User: The target is an antibiotic biosynthesis monooxygenase from a Chloroflexota bacterium, and the binder is a nanobody.

Target: METVAIVLSVGEDRVDEFEQGFREHELPVWQDLSGRGVLVRASLSRLAITFQRTPDATEYLVIAVFADSEGHHQHDSHPGFQAWNTLADAYQVREPLAFGGETILRVDA

Starting design: QVQLVESGGGLVQAGGSLRLSCAASGAGSNFNVMTWFRQAPGKEREFVAAVGKILGTTTYLPSVKGRFTISRDNAKNTVYLQMSSLKPEDTAVYYCGGTNGYLFQLPSHIHYWGQGTQVTVSS

How does this design sit?

Advisor: With each chain numbered sequentially, CDR2 residues 54 to 57 hydrogen-bond to target E95, and binder K53 forms a salt bridge with target D89. Binder N32 and Y102 hydrogen-bond to target N85. In CDR3, L103 rests against target V4, H72, A98 and F99, while H111 meets target H73 and D76. All structures and outcomes here are predictions, with no measurements behind them.

User: Does replacing the binder's G with H at position 52, Y with M at 102 and H with L at 109 strengthen binding?

Advisor: No, predicted binding gets much weaker. No reliable pose emerges, so the cause is unclear, though methionine cannot reproduce the tyrosine hydroxyl's bond to target N85.

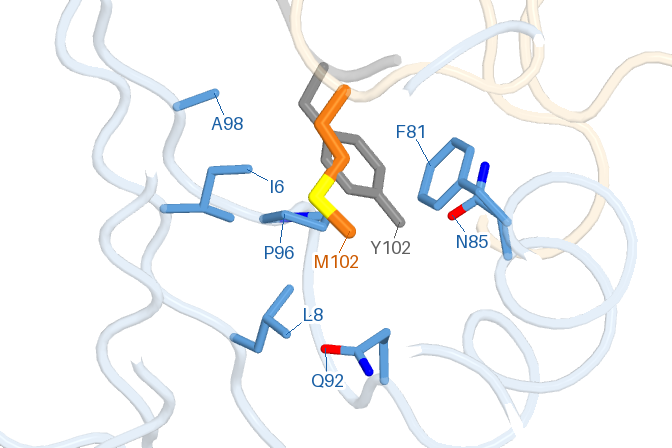
Y to M at position 102 near target I6, N85 and P96, with old side chain gray, new orange and target blue. Dashes in these pictures mark polar contacts in a single prediction; the discussion ignores those that don't recur across predictions.

User: Summarise the effect of L to K at position 55, T to S at 57 and G to M at 101.

Advisor: Greatly reduced binding is predicted, again without a dependable pose. Binder L55 and T57 both hold target E95, so that grip may be disturbed.

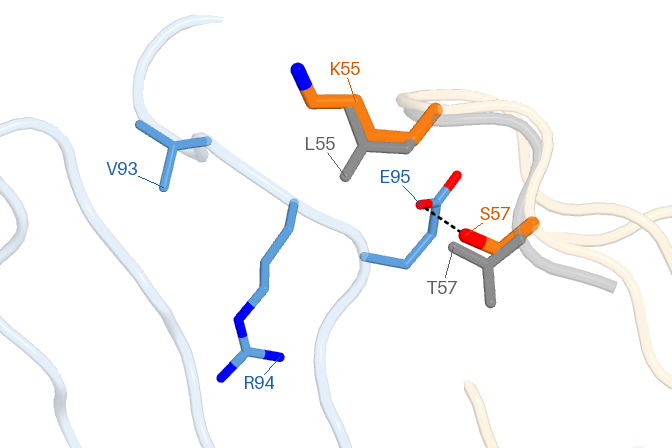
L to K at position 55 and T to S at 57, beside target R94 and E95.

User: Would you expect N to K at position 32 and N to D at 100 to help?

Advisor: No, they should hinder engagement. Binder K32 adds a salt bridge to target D89, but hydrogen bonds from T57's backbone to target E95 and from Y102 to target N85 disappear. The new aspartate may also sit poorly near acidic target D76.

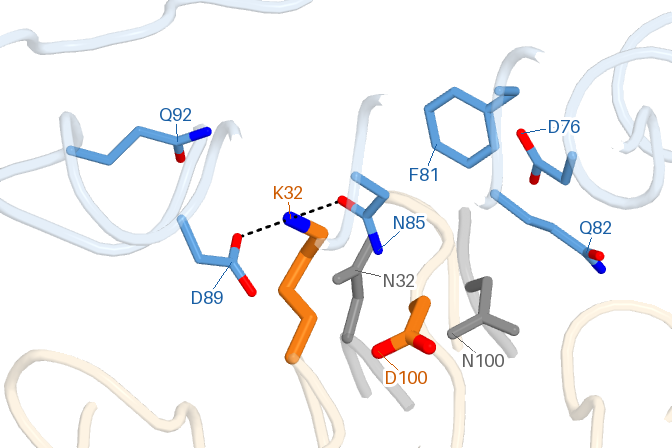
N to K at position 32 and N to D at 100, near target D76, N85 and D89.

User: Is it correct that T to Y at position 57, Y to Q at 102 and H to W at 111 outperform the working design?

Advisor: Incorrect; they are predicted to underperform badly. Three hydrogen-bonding side chains change together, and no trustworthy pose shows which matters.

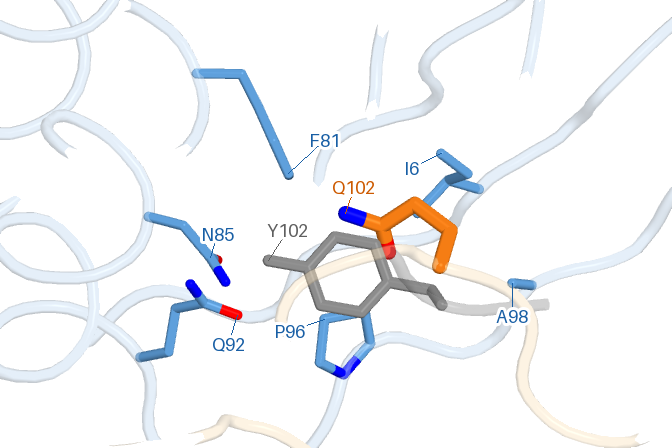
Y to Q at position 102, near target I6, N85 and P96.

User: Do G to P at position 52, I to T at 54 and L to M at 103 strengthen binding?

Advisor: No, computed binding falls sharply and the pose is uncertain. Proline might distort CDR2, and threonine offers less nonpolar surface to target R94 and E95.

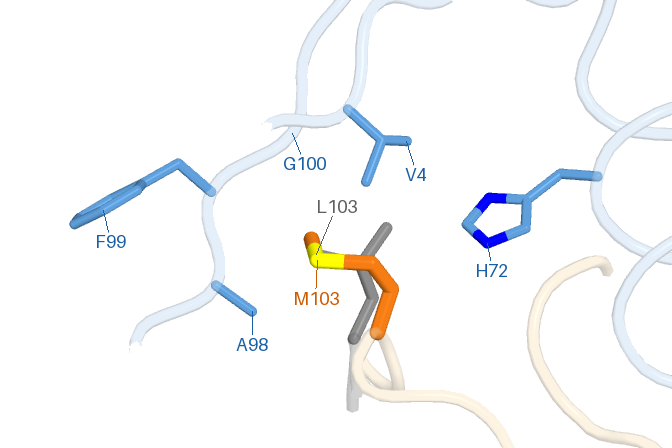
L to M at position 103, near target V4, H72 and F99.

User: What follows from I to L at position 54 and N to Q at 100?

Advisor: Enhanced binding is predicted, and this becomes the working design. Binder L54 trades target Q92 and R94 for D89, keeping its backbone bond to E95. The longer Q100 lies against target Q82, which asparagine only grazes. Either replacement could be responsible.

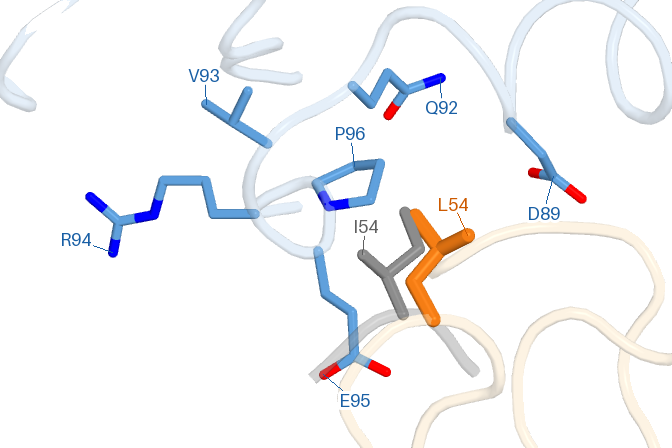
I to L at position 54, near target D89, Q92 and E95.

User: Should L to I at position 54, Q to W at 100 and H to N at 111 help?

Advisor: No, they should hinder it. Binder I54 resumes its earlier contacts and W100 spreads across target D76, S77 and Q82. However, N111 gives up histidine's packing and its bond to target H73, which may outweigh that gain.

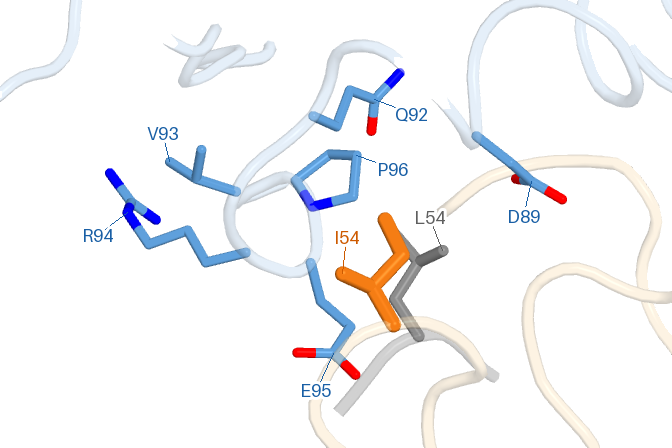
L to I at position 54, near target Q92, R94 and E95.

User: Do L to Q at position 55, Y to L at 102 and L to K at 103 beat the working design?

Advisor: No, they fall far short in the prediction. Binder Q55 loses the backbone bond to target E95, and L102 the bond to target N85. K103 pairs with target E2 but leaves V4, A98 and F99, probably a poor exchange for nonpolar packing.

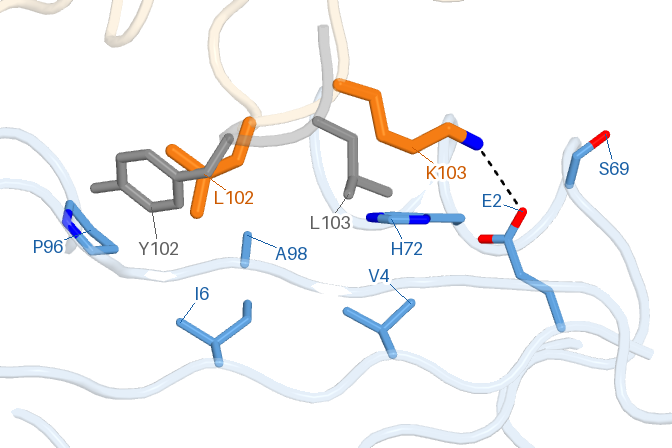
Y to L at position 102 and L to K at 103, near target E2, V4 and P96.

User: Do L to A at position 55 and Y to H at 102 strengthen binding?

Advisor: No, modelled binding gets weaker. Binder A55 keeps its backbone bond but no longer leans on target R94 and E95. H102 touches target I6 and P96 without bonding to N85. Both side chains may be too short.

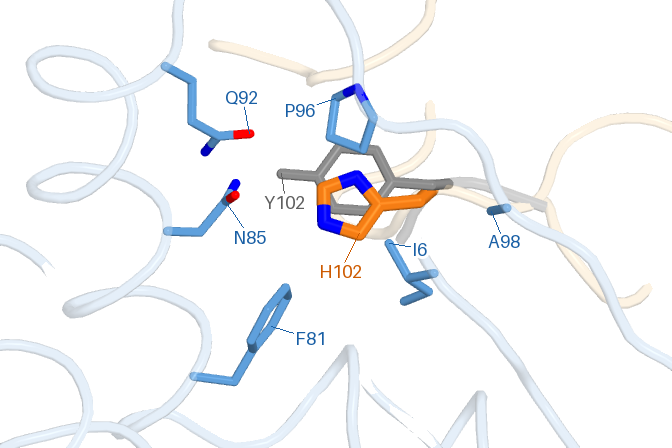
Y to H at position 102, near target I6, N85 and P96.

User: Summarise G to M at position 52, L to F at 103 and I to V at 110.

Advisor: Predicted binding is enhanced, so all three enter the working design. Binder M52 settles against target E95, and F103 extends leucine's contacts to target G100, while V110 stays peripheral. Binder N30 gains a hydrogen bond to target T86, but those from L54, S108 and H111 vanish. Fuller packing plausibly compensates.

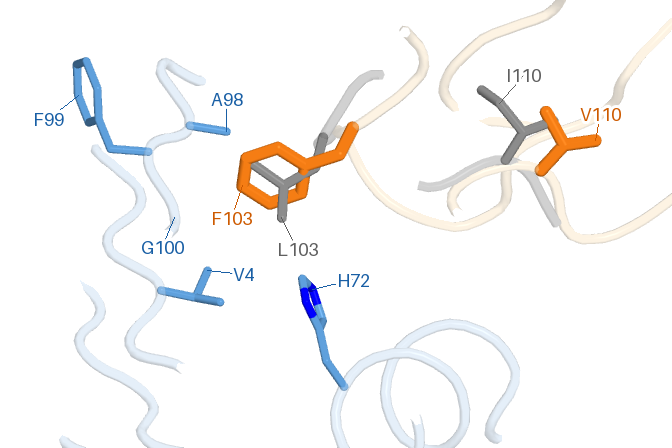
L to F at position 103 and I to V at 110, with target V4, H72, F99 and G100.

User: Would you expect L to R at position 55, F to W at 103 and H to N at 111 to help?

Advisor: No, they should hinder engagement severely. Binder R55 bonds to target V93's backbone but leaves R94, perhaps through charge repulsion. W103 loses target G100 despite its size, and N111 only brushes target H73.

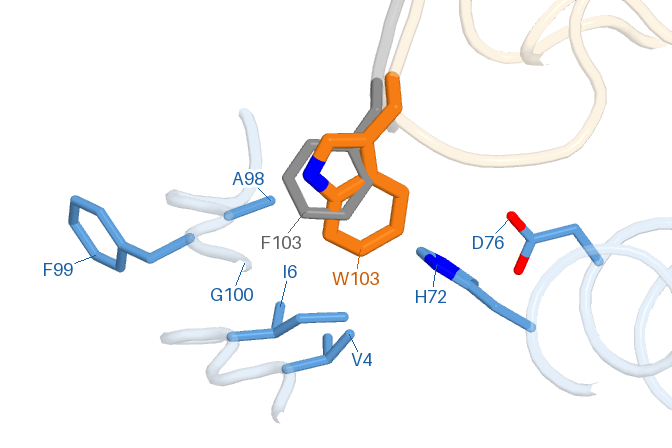
F to W at position 103, near target V4, H72 and G100.

User: Is it correct that L to D at position 54 and H to Q at 111 outperform the working design?

Advisor: Incorrect; they are predicted to do far worse, with no convincing pose. Binder L54 lies against target D89 and E95, which would probably repel an aspartate.

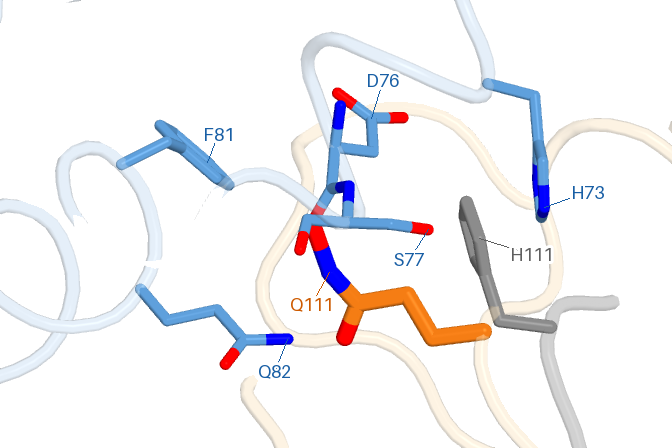
H to Q at position 111, near target H73 and D76.

User: Do L to M at position 55, T to V at 99 and H to D at 109 strengthen binding?

Advisor: Yes, predicted binding strengthens, and the working design takes all three. Flexible M55 adds target V93 to leucine's contacts with R94 and E95, although binder L54 releases those two. Binder V99 makes no lasting contact and D109 just skims target H73, so their contribution is unclear.

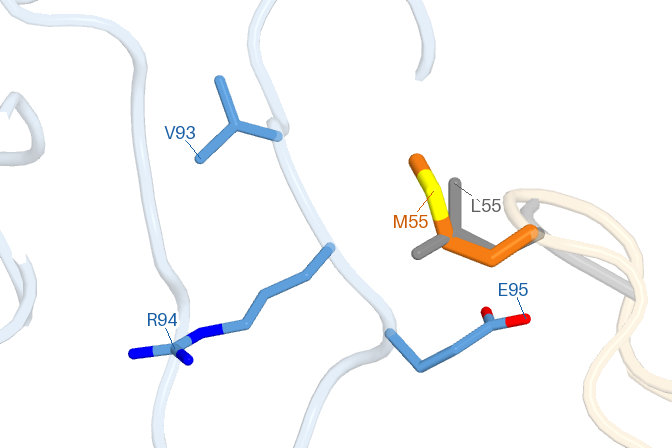
L to M at position 55, beside target V93, R94 and E95.

User: What is the consequence of N to F at position 32, K to W at 53 and F to I at 103?

Advisor: Computed binding is greatly reduced. The new aromatics touch target N85 and D89 but forfeit the hydrogen bond and salt bridge there. The smaller I103 keeps target V4 and H72, losing A98, F99 and G100.

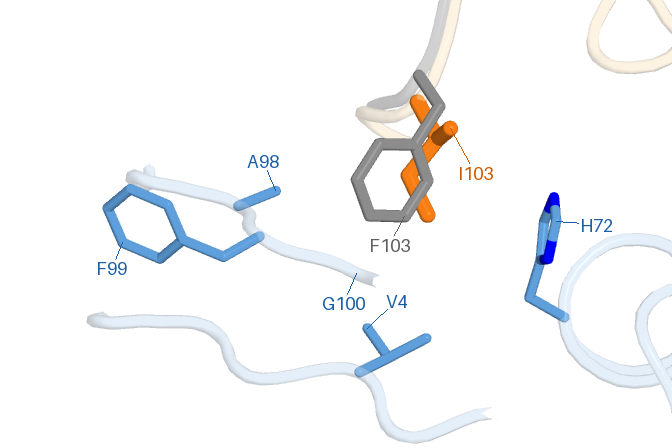
F to I at position 103, near target V4, H72 and F99.

User: Should M to H at position 52 and Y to V at 102 help?

Advisor: No, they should hinder it markedly. Binder H52 still rests on target E95, but V102 loses target I6 and N85, suggesting that tyrosine's reach matters. Binder N30's bond to target T86 also goes.

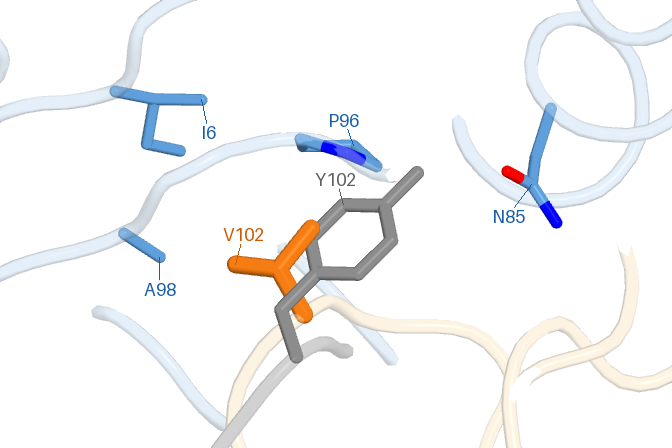
Y to V at position 102, near target I6, N85 and P96.

User: Do N to G at position 32, M to G at 52 and L to A at 54 beat the working design?

Advisor: No, they trail far behind in the prediction. The glycines surrender the bond to target N85 and packing on E95. Binder A54 exchanges target D89 and Q92 for R94 and a backbone bond to E95, apparently too little in return.

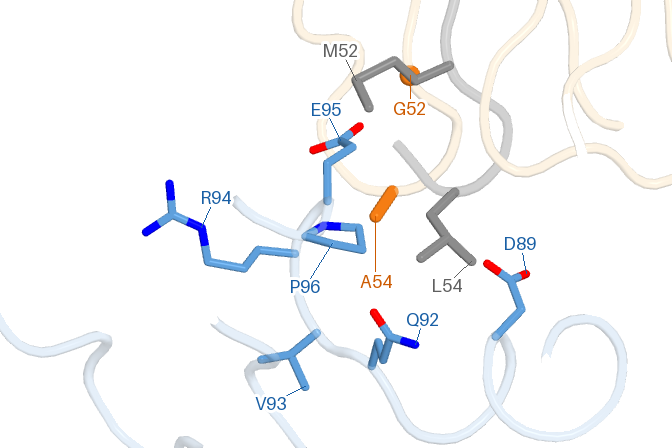
L to A at position 54 and M to G at 52, near target D89, Q92 and E95.

User: Which design is best overall?

Advisor: The working design, which is predicted to bind far better than the start, with a confident interface. It carries M52, L54, M55, V99, Q100, F103, D109 and V110.

Final design: QVQLVESGGGLVQAGGSLRLSCAASGAGSNFNVMTWFRQAPGKEREFVAAVMKLMGTTTYLPSVKGRFTISRDNAKNTVYLQMSSLKPEDTAVYYCGGVQGYFFQLPSDVHYWGQGTQVTVSS

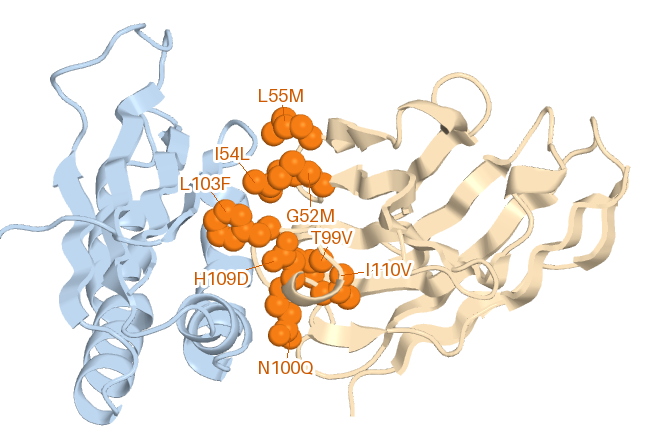
The whole final complex, target pale blue and binder pale orange, with changed side chains as orange spheres.

User: What does this target want from a binder?

Advisor: Every step combines replacements, so individual preferences are inferences. The predictions favor a CDR2 that holds target E95 through backbone bonds and T57, with long nonpolar side chains at binder positions 52, 54 and 55. They favor polar partners along the neighboring helical surface: binder N30 for target T86, N32 for N85, K53 for D89 and Q100 for Q82.

In CDR3, they favor tyrosine at 102, which both packs and bonds to target N85, phenylalanine at 103 against target V4, H72, A98, F99 and G100, and histidine at 111. They disfavor charge at 54, 55 or 103, trimming the packing side chains, and trading established polar bonds for bulk.